The target was the helicase BlpT, possibly just one domain of it, and the site was a largely helical surface, approached here by a nanobody.

Target sequence: MEVKRKVISMEERDVIQEARTTITLLQTAFSKGFTSSPDALRFEENLDWILRVLSKAKRIDNRLLIELEKFYQTASLLIGLGGLALNEEAFQAWRAYDHWHYEVVKPQLQVYGPTVVL

Starting nanobody: DVQLVESGGGLVQPGGSLRLSCAASGFTISDAITGWFRQAPGKEREFIGAILPSPGSTWYAYSEKGRFTISRDNSKNTLYLQMNSLRPEDTAVYYCAALRRDPRTGESYRYWGQGTLVTVSS

Modelled complex:
Amino acid sequence: MEVKRKVISMEERDVIQEARTTITLLQTAFSKGFTSSPDALRFEENLDWILRVLSKAKRIDNRLLIELEKFYQTASLLIGLGGLALNEEAFQAWRAYDHWHYEVVKPQLQVYGPTVVL
Amino acid sequence: DVQLVESGGGLVQPGGSLRLSCAASGFTISDAITGWFRQAPGKEREFIGAILPSPGSTWYAYSEKGRFTISRDNSKNTLYLQMNSLRPEDTAVYYCAALRRDPRTGESYRYWGQGTLVTVSS
């Protein structure tokens, strides 16, 4: 049985560490320009949550992919519809995560079918 | 050509209920983040909530719990806002919105409907 996988086929990528590194850079940049608006507080909560999830994850599985997708969609909502203002450094970090998410997470979700998002 | 058309607004008494519809064309509604905003006279546009792409969970503004429910009917390509226990301060123009991302550039585009007026008269 062969399952089509859209995984970056290096020897053994540590996807969890890549996610932690990328999201930590975003959090660090966001903290430099942090404001107390409701959207900013919600974004900080999302960053804290996903980093906590990643710190406890042992392997990439559908549950982790769903949490990363939930983080991505919620962040996209806050930045795109909610009007969250990011300073230049934070915006570049967000674009870097956005690129990584579409390269790494989105293809794996398509392989495993629709995700349940809460 | 993306289009969002709201309907269902009107005059309702305090305590009443109203369901707004947003018919989408030019894209598949379940592929985008879609949501509702309102703008009361003299105020800035206020986020109510959104529904995420399929399978689609809802996300509500911190202040908008309990009275409003967002749902989507993919077969009709339509977003809904159910509003219950309406109050005079809910009087506003209600807007449907969609956020769509271009995966090639990573840029997102925001689309708006024309709005539908809800008046809650005391």

All structures and binding outcomes here were computed, not measured. Numbering runs sequentially along each chain, without an antibody scheme.

At the start, the target's Leu77 and Leu81 formed a hydrophobic patch covered by the binder's Ile33 in CDR1, framework Phe37 and Phe47, and parts of CDR2 and CDR3. Charged target residues, including Arg42 and Asp98, offered polar contacts. Each design was compared with its parent, the best design up to that point.

The first design carried Pro103Ile + Arg110Gly in CDR3. Pro103 had no lasting contact, while Arg110 hydrogen-bonded to the backbone of target Gly80 and lay against Leu81. Binding was computed to be far weaker. The nanobody could not be placed reliably, so lost arginine contacts and an altered loop shape were only possible explanations.

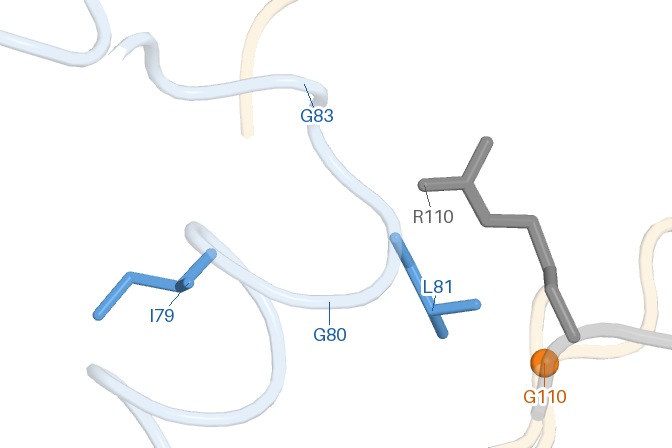
Arg110Gly near target Gly80 and Leu81, with the old side chain gray, the new residue orange and the target blue. These views use one predicted model apiece and draw its polar contacts as dashes; the text follows the consensus of the predictions, so the two can differ.

Leu52Asp + Pro55Asp + Ser57Tyr changed CDR2, where Leu52 touched target Gln73 and Leu77, Pro55 met target Val116, and Ser57 hydrogen-bonded to the backbone of target Leu118. Predicted affinity fell steeply. No dependable binding geometry emerged; burying a carboxylate against target Leu77 would be costly, though that edit was not isolated.

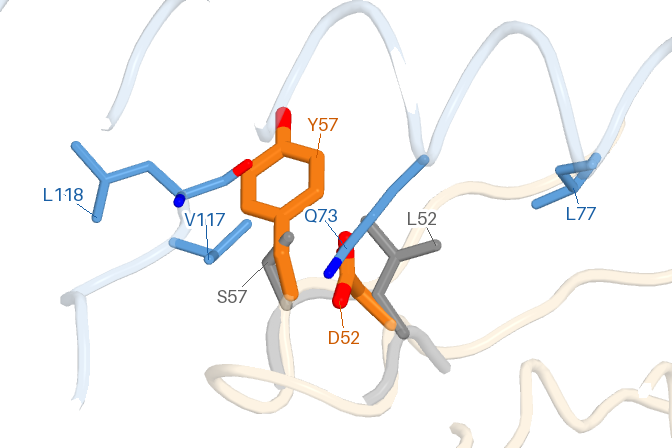
Leu52Asp + Ser57Tyr laid onto the parent's pose, with target Gln73, Leu77 and Leu118.

Ser57Phe alone removed the hydroxyl that bonded to target Leu118. With it in the sequence, affinity was expected to be about unchanged, and the parent was kept. The ring found no steady partner, suggesting that the serine's bond had been worth little.

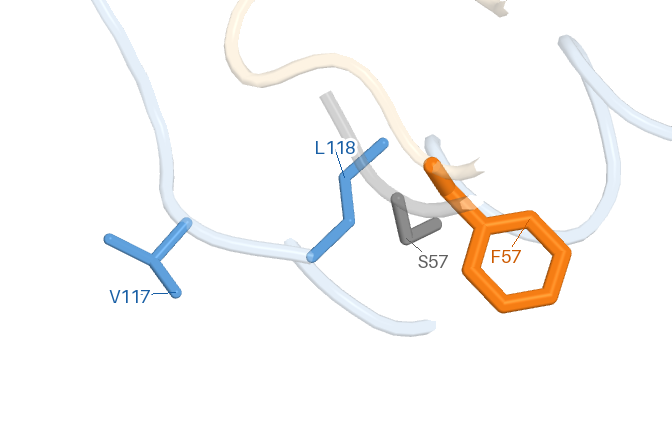
Ser57Phe beside target Val117 and Leu118.

Next came Arg101Asn + Thr105Ile + Arg110His. Arg101 formed a salt bridge with target Asp98 and leaned on Tyr102, Thr105 grazed target Arg95, and Arg110 held target Gly80 and Leu81. As modelled, the combination severely impaired binding. The complex was too uncertain to read, but losing both arginines plausibly removed CDR3's polar anchors.

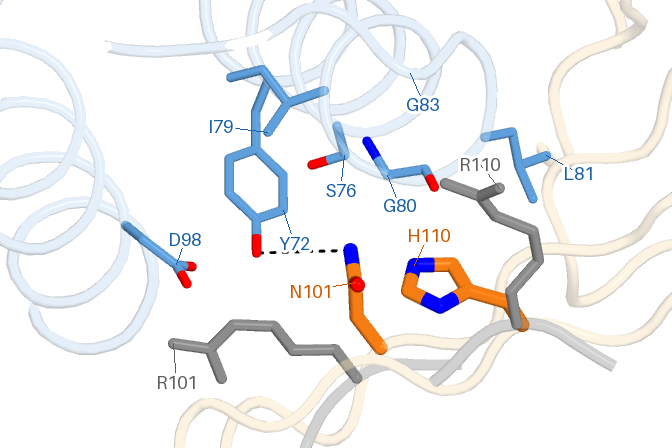
Arg101Asn + Arg110His with target Gly80, Leu81 and Asp98.

Ser54Leu replaced a CDR2 serine that had no consistent contact. Computed binding was tighter, and this became the parent. The leucine lay against target Lys70, Gln73 and Leu118, and its backbone hydrogen-bonded to Gln73. Lysine and glutamine have hydrocarbon stems, and covering these probably contributed to the gain.

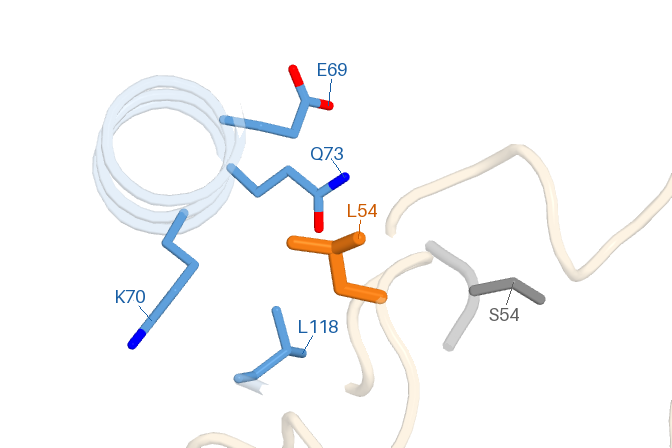
Ser54Leu with target Glu69, Lys70, Gln73 and Leu118, the old binder laid onto the new pose.

Ser57Phe + Leu99Met + Arg110Lys followed. Ser57 was now unengaged, Leu99 covered target Ser76, Gly80 and Leu81, and Arg110 touched the latter two. Predicted affinity climbed, and all three edits were carried forward. Phe57 reached target Lys70 and Thr74, Met99 kept the leucine's contacts, and Lys110 retained target Leu81. The binder's Tyr62 also met target Arg42 and hydrogen-bonded to Glu45. Perhaps Leu54 had positioned CDR2 so that the previously neutral phenylalanine became useful, but no single edit could be credited.

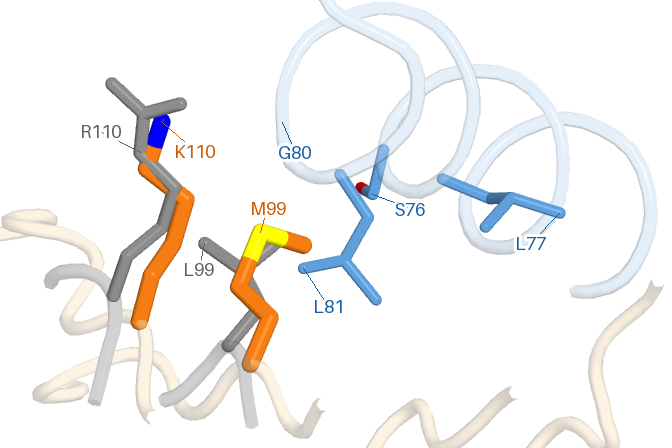
Leu99Met + Arg110Lys with target Ser76, Gly80 and Leu81.

Pro53Ile altered a CDR2 proline resting on target Gln73. Once it was in place, expected affinity was much lower. Ile53 bonded through its backbone to Gln73 and reached target Val116 and Leu118, but the nanobody shifted, losing Leu54's hydrogen bond and Leu52's contact with target Leu77. The rigid proline probably held the loop in register.

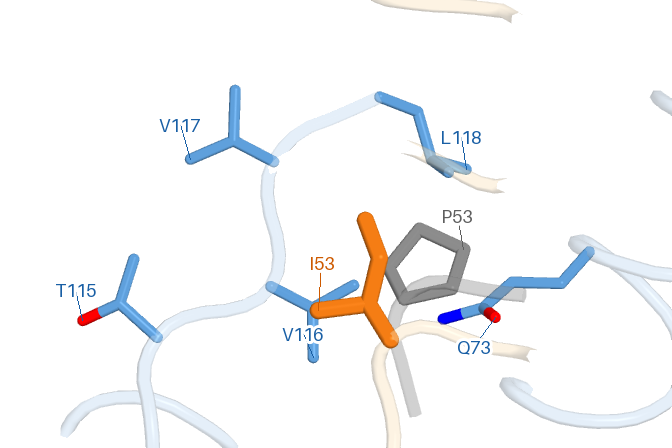
Pro53Ile with target Gln73, Val116 and Leu118.

Ser108Phe enlarged a CDR3 residue with no regular partner on the target. In the model it greatly impaired binding. The ring touched target Ser76, while the binder's Phe57 left target Thr74, small changes that hardly explained so large a loss.

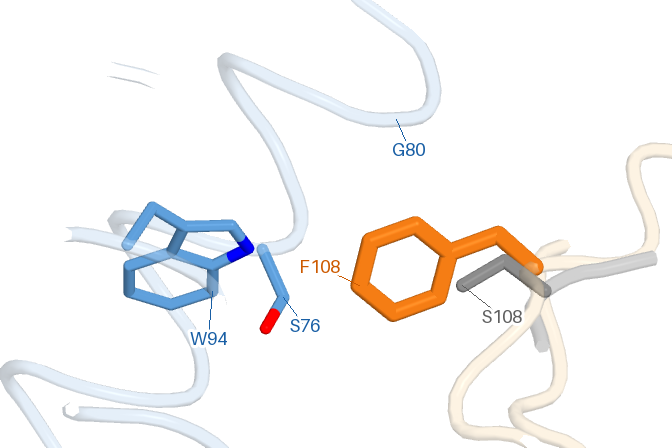
Ser108Phe near target Ser76, Gly80 and Trp94.

Glu107Arg reversed the charge of a CDR3 residue that brushed target Arg95. The computation gave far weaker binding. Arg107 made no stable contact, and the binder's Tyr62 lost its bond to target Glu45. Repulsion from target Arg95 was a likely cause.

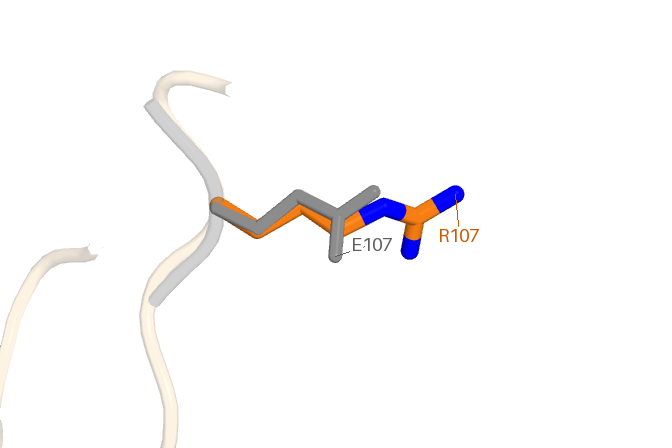
Glu107Arg, with no target residue close enough to draw.

Gly56Asn added a side chain where CDR2 skimmed target Leu118. Predicted affinity was roughly preserved, and the parent stayed. The asparagine did not engage the target, so this position seemed to tolerate it without benefit.

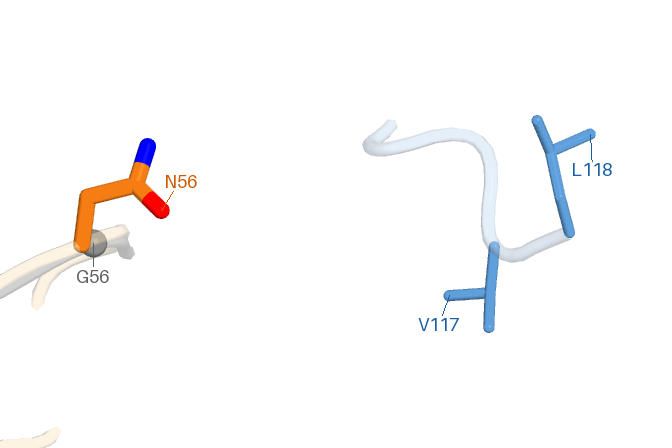
Gly56Asn near target Val117 and Leu118.

In Ile33Val + Phe57Arg, the isoleucine had been against target Ser76 and Leu77, and the phenylalanine against target Lys70 and Thr74. Affinity was expected to be far lower. Val33 touched target Leu77 and Leu81, and Arg57 hydrogen-bonded to Thr74, but the binder's Tyr62 let go of target Arg42 and Glu45. Looser hydrophobic packing or a positive charge beside target Lys70 could have been responsible.

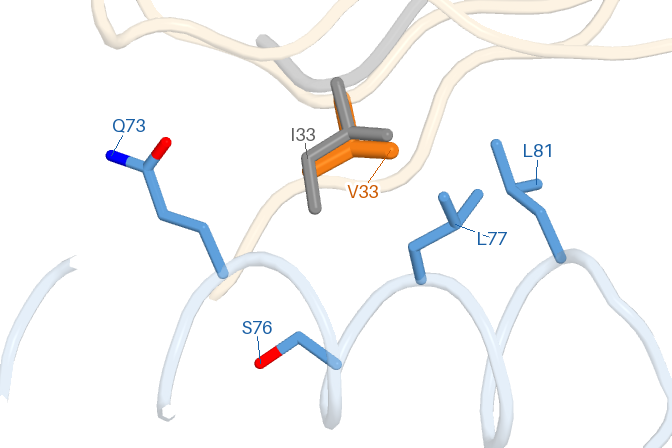
Ile33Val with target Ser76, Leu77 and Leu81.

Pro55Leu + Trp59Thr + Ala97Val replaced a tryptophan spanning target Arg42, Thr74 and Leu77; the proline and alanine only grazed target Leu118 and Leu81, respectively. Modelled binding suffered badly. Thr59 hydrogen-bonded to Arg42, Val97 met Leu81 and Leu55 brushed target Ile66, but the binder moved and its Leu54 and Phe57 lost contacts. Threonine may have been too short to cover the vacated surface, although the other edits could share the blame.

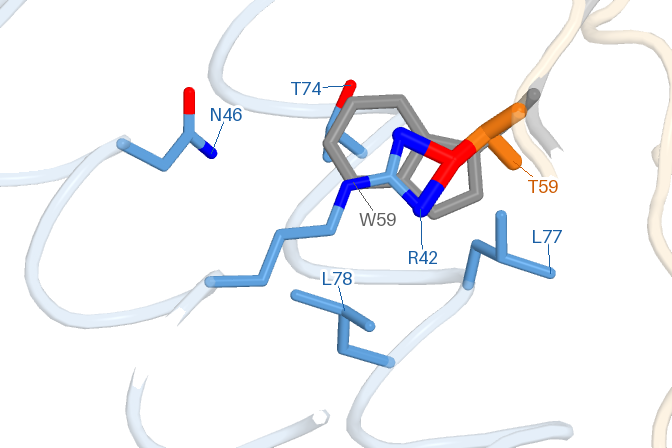
Trp59Thr with target Arg42, Thr74 and Leu77.

Leu54Ser + Phe57Glu + Met99Leu changed both long loops. Leu54 contacted target Glu69, Lys70 and Gln73, Phe57 target Lys70 and Thr74, and Met99 target Ser76, Gly80 and Leu81. Computed binding was much weaker. Leu99 matched the methionine's contacts, but Ser54 merely skimmed target Thr115, Glu57 found no partner, and Tyr62 left target Arg42 and Glu45. Lost hydrophobic cover in CDR2 seemed the likeliest cause.

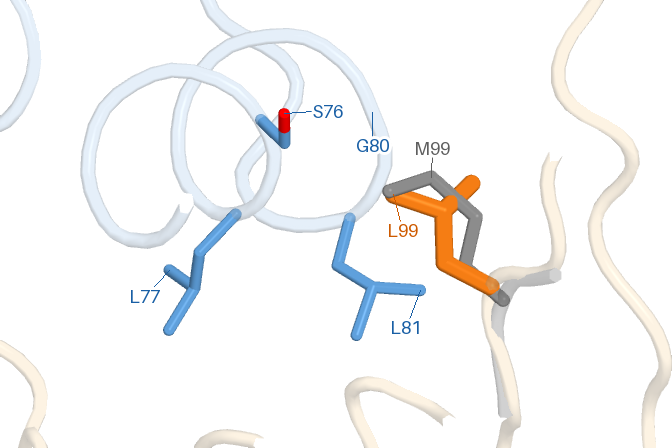
Met99Leu with target Ser76, Gly80 and Leu81.

Leu54Ser + Met99Leu + Ser108Gln made the same two reversions and lengthened the unengaged Ser108. Predicted affinity dropped sharply. Ser54 held nothing, Gln108 only brushed target Tyr72, Ser76 and Trp94, and the pose shifted at the expense of contacts from the binder's Pro53, Phe57 and Tyr62. This fitted a role for Leu54 in seating CDR2, though a bulkier residue 108 might also have hurt.

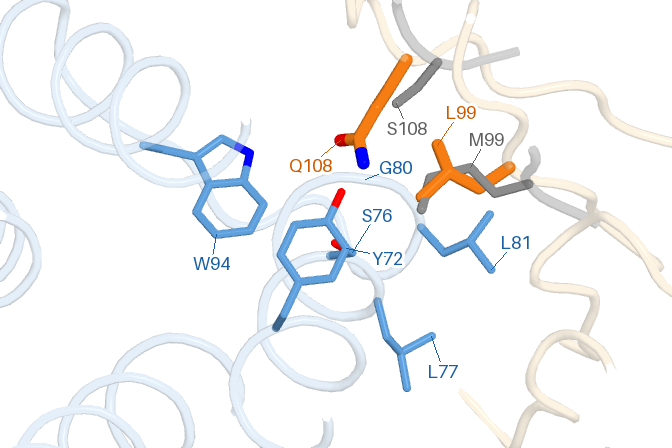
Met99Leu + Ser108Gln with target Tyr72, Ser76, Leu81 and Trp94.

Trp59Glu + Met99Leu exchanged the tryptophan over target Arg42, Thr74 and Leu77, and the methionine over target Ser76, Gly80 and Leu81. With both edits, expected affinity was higher, making this the parent. Glu59 formed a salt bridge with Arg42, hydrogen-bonded to Thr74 and still touched Leu77, while Leu99 kept the methionine's partners. Glutamate's charge and reach probably suited this partly polar spot, although it was never tried alone.

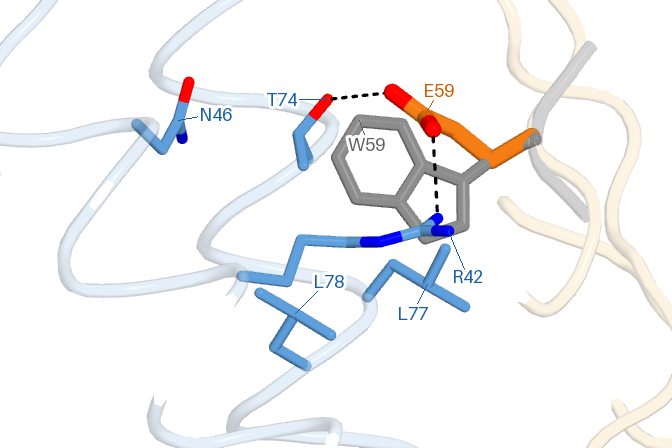
Trp59Glu with target Arg42, Thr74 and Leu77.

Phe57Tyr + Leu99Asn + Glu107Tyr came next. Phe57 now lay on target Lys70 and Gln73, Leu99 covered target Ser76, Gly80 and Leu81, and Glu107 formed a salt bridge with target Arg95. As modelled, the edits impaired binding. Tyr57 kept only Lys70, Asn99 kept only Leu81, and Tyr107 traded the bridge for target Tyr72 and Ser76. The binder's Gly106 also lost its backbone bond to Arg95, and the new packing apparently failed to repay these losses.

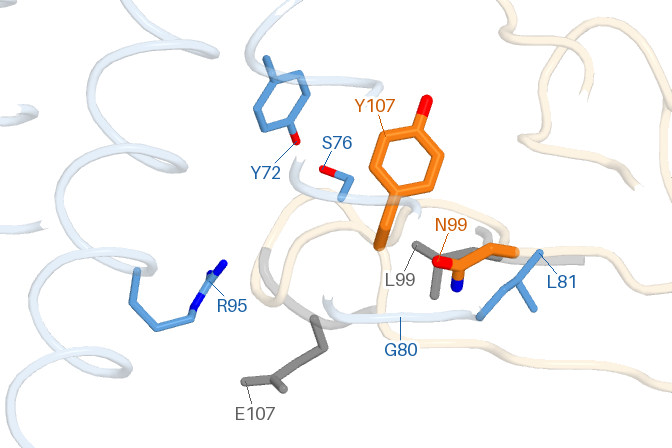
Leu99Asn + Glu107Tyr with target Tyr72, Ser76, Leu81 and Arg95.

Leu54Trp enlarged the leucine that sat against target Ile66, Glu69 and Lys70 and bonded through its backbone to Gln73. Binding was computed to be far weaker. The tryptophan lay instead against target Pro114 and Val116, and Phe57 lost target Gln73. The indole was probably too large for the leucine's niche.

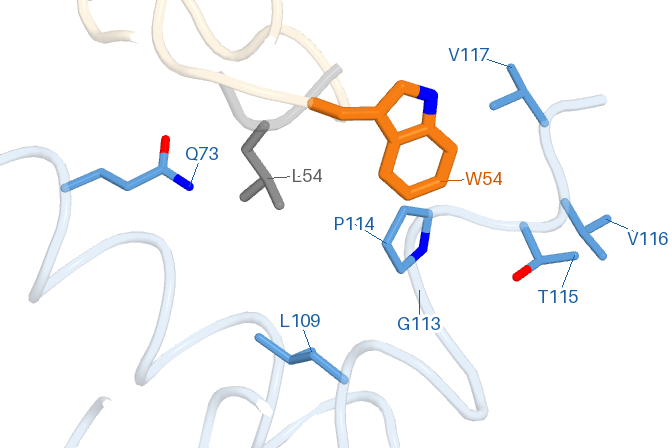
Leu54Trp with target Gln73, Pro114 and Val116.

The best design overall carried Ser54Leu + Ser57Phe + Trp59Glu + Arg110Lys. It had a confidently modelled interface and was predicted to bind far better than the starting nanobody.

Final sequence: DVQLVESGGGLVQPGGSLRLSCAASGFTISDAITGWFRQAPGKEREFIGAILPLPGFTEYAYSEKGRFTISRDNSKNTLYLQMNSLRPEDTAVYYCAALRRDPRTGESYKYWGQGTLVTVSS

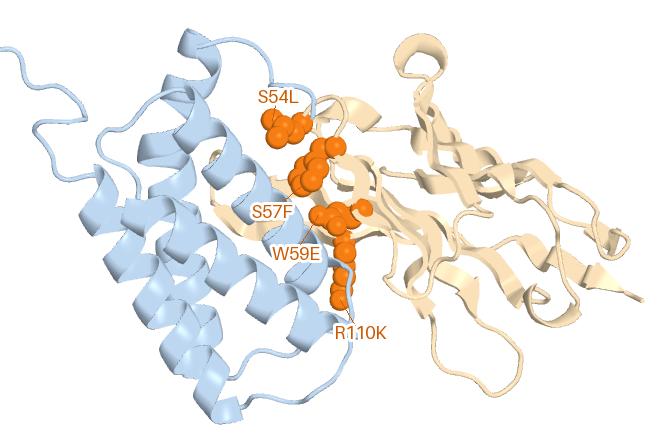
The final complex, target pale blue and binder pale orange, with side chains that differ from the start as orange spheres.

The predictions favored hydrophobic cover over target Leu77 and Leu81, supplied by the binder's Ile33, Phe37, Phe47, Leu52 and a leucine or methionine at 99. In CDR2 they favored proline at 53, leucine at 54 and, alongside these, phenylalanine at 57, together covering target Lys70 and Gln73. Around this core, the preferred design paired complementary polar groups: binder Glu59 with target Arg42 and Thr74, Tyr62 with target Glu45, Arg101 with target Asp98, and Glu107 with target Arg95.

Single edits argued against isoleucine at binder position 53, serine or tryptophan at 54, arginine at 107 and phenylalanine at 108. Combined edits cast less certain doubt on charges at 52 or 57, shorter side chains such as Val33 and Thr59, a polar residue at 99, and loss of the basic residues at 101 and 110. New contacts were seldom predicted to help when they displaced CDR2 from the target helix.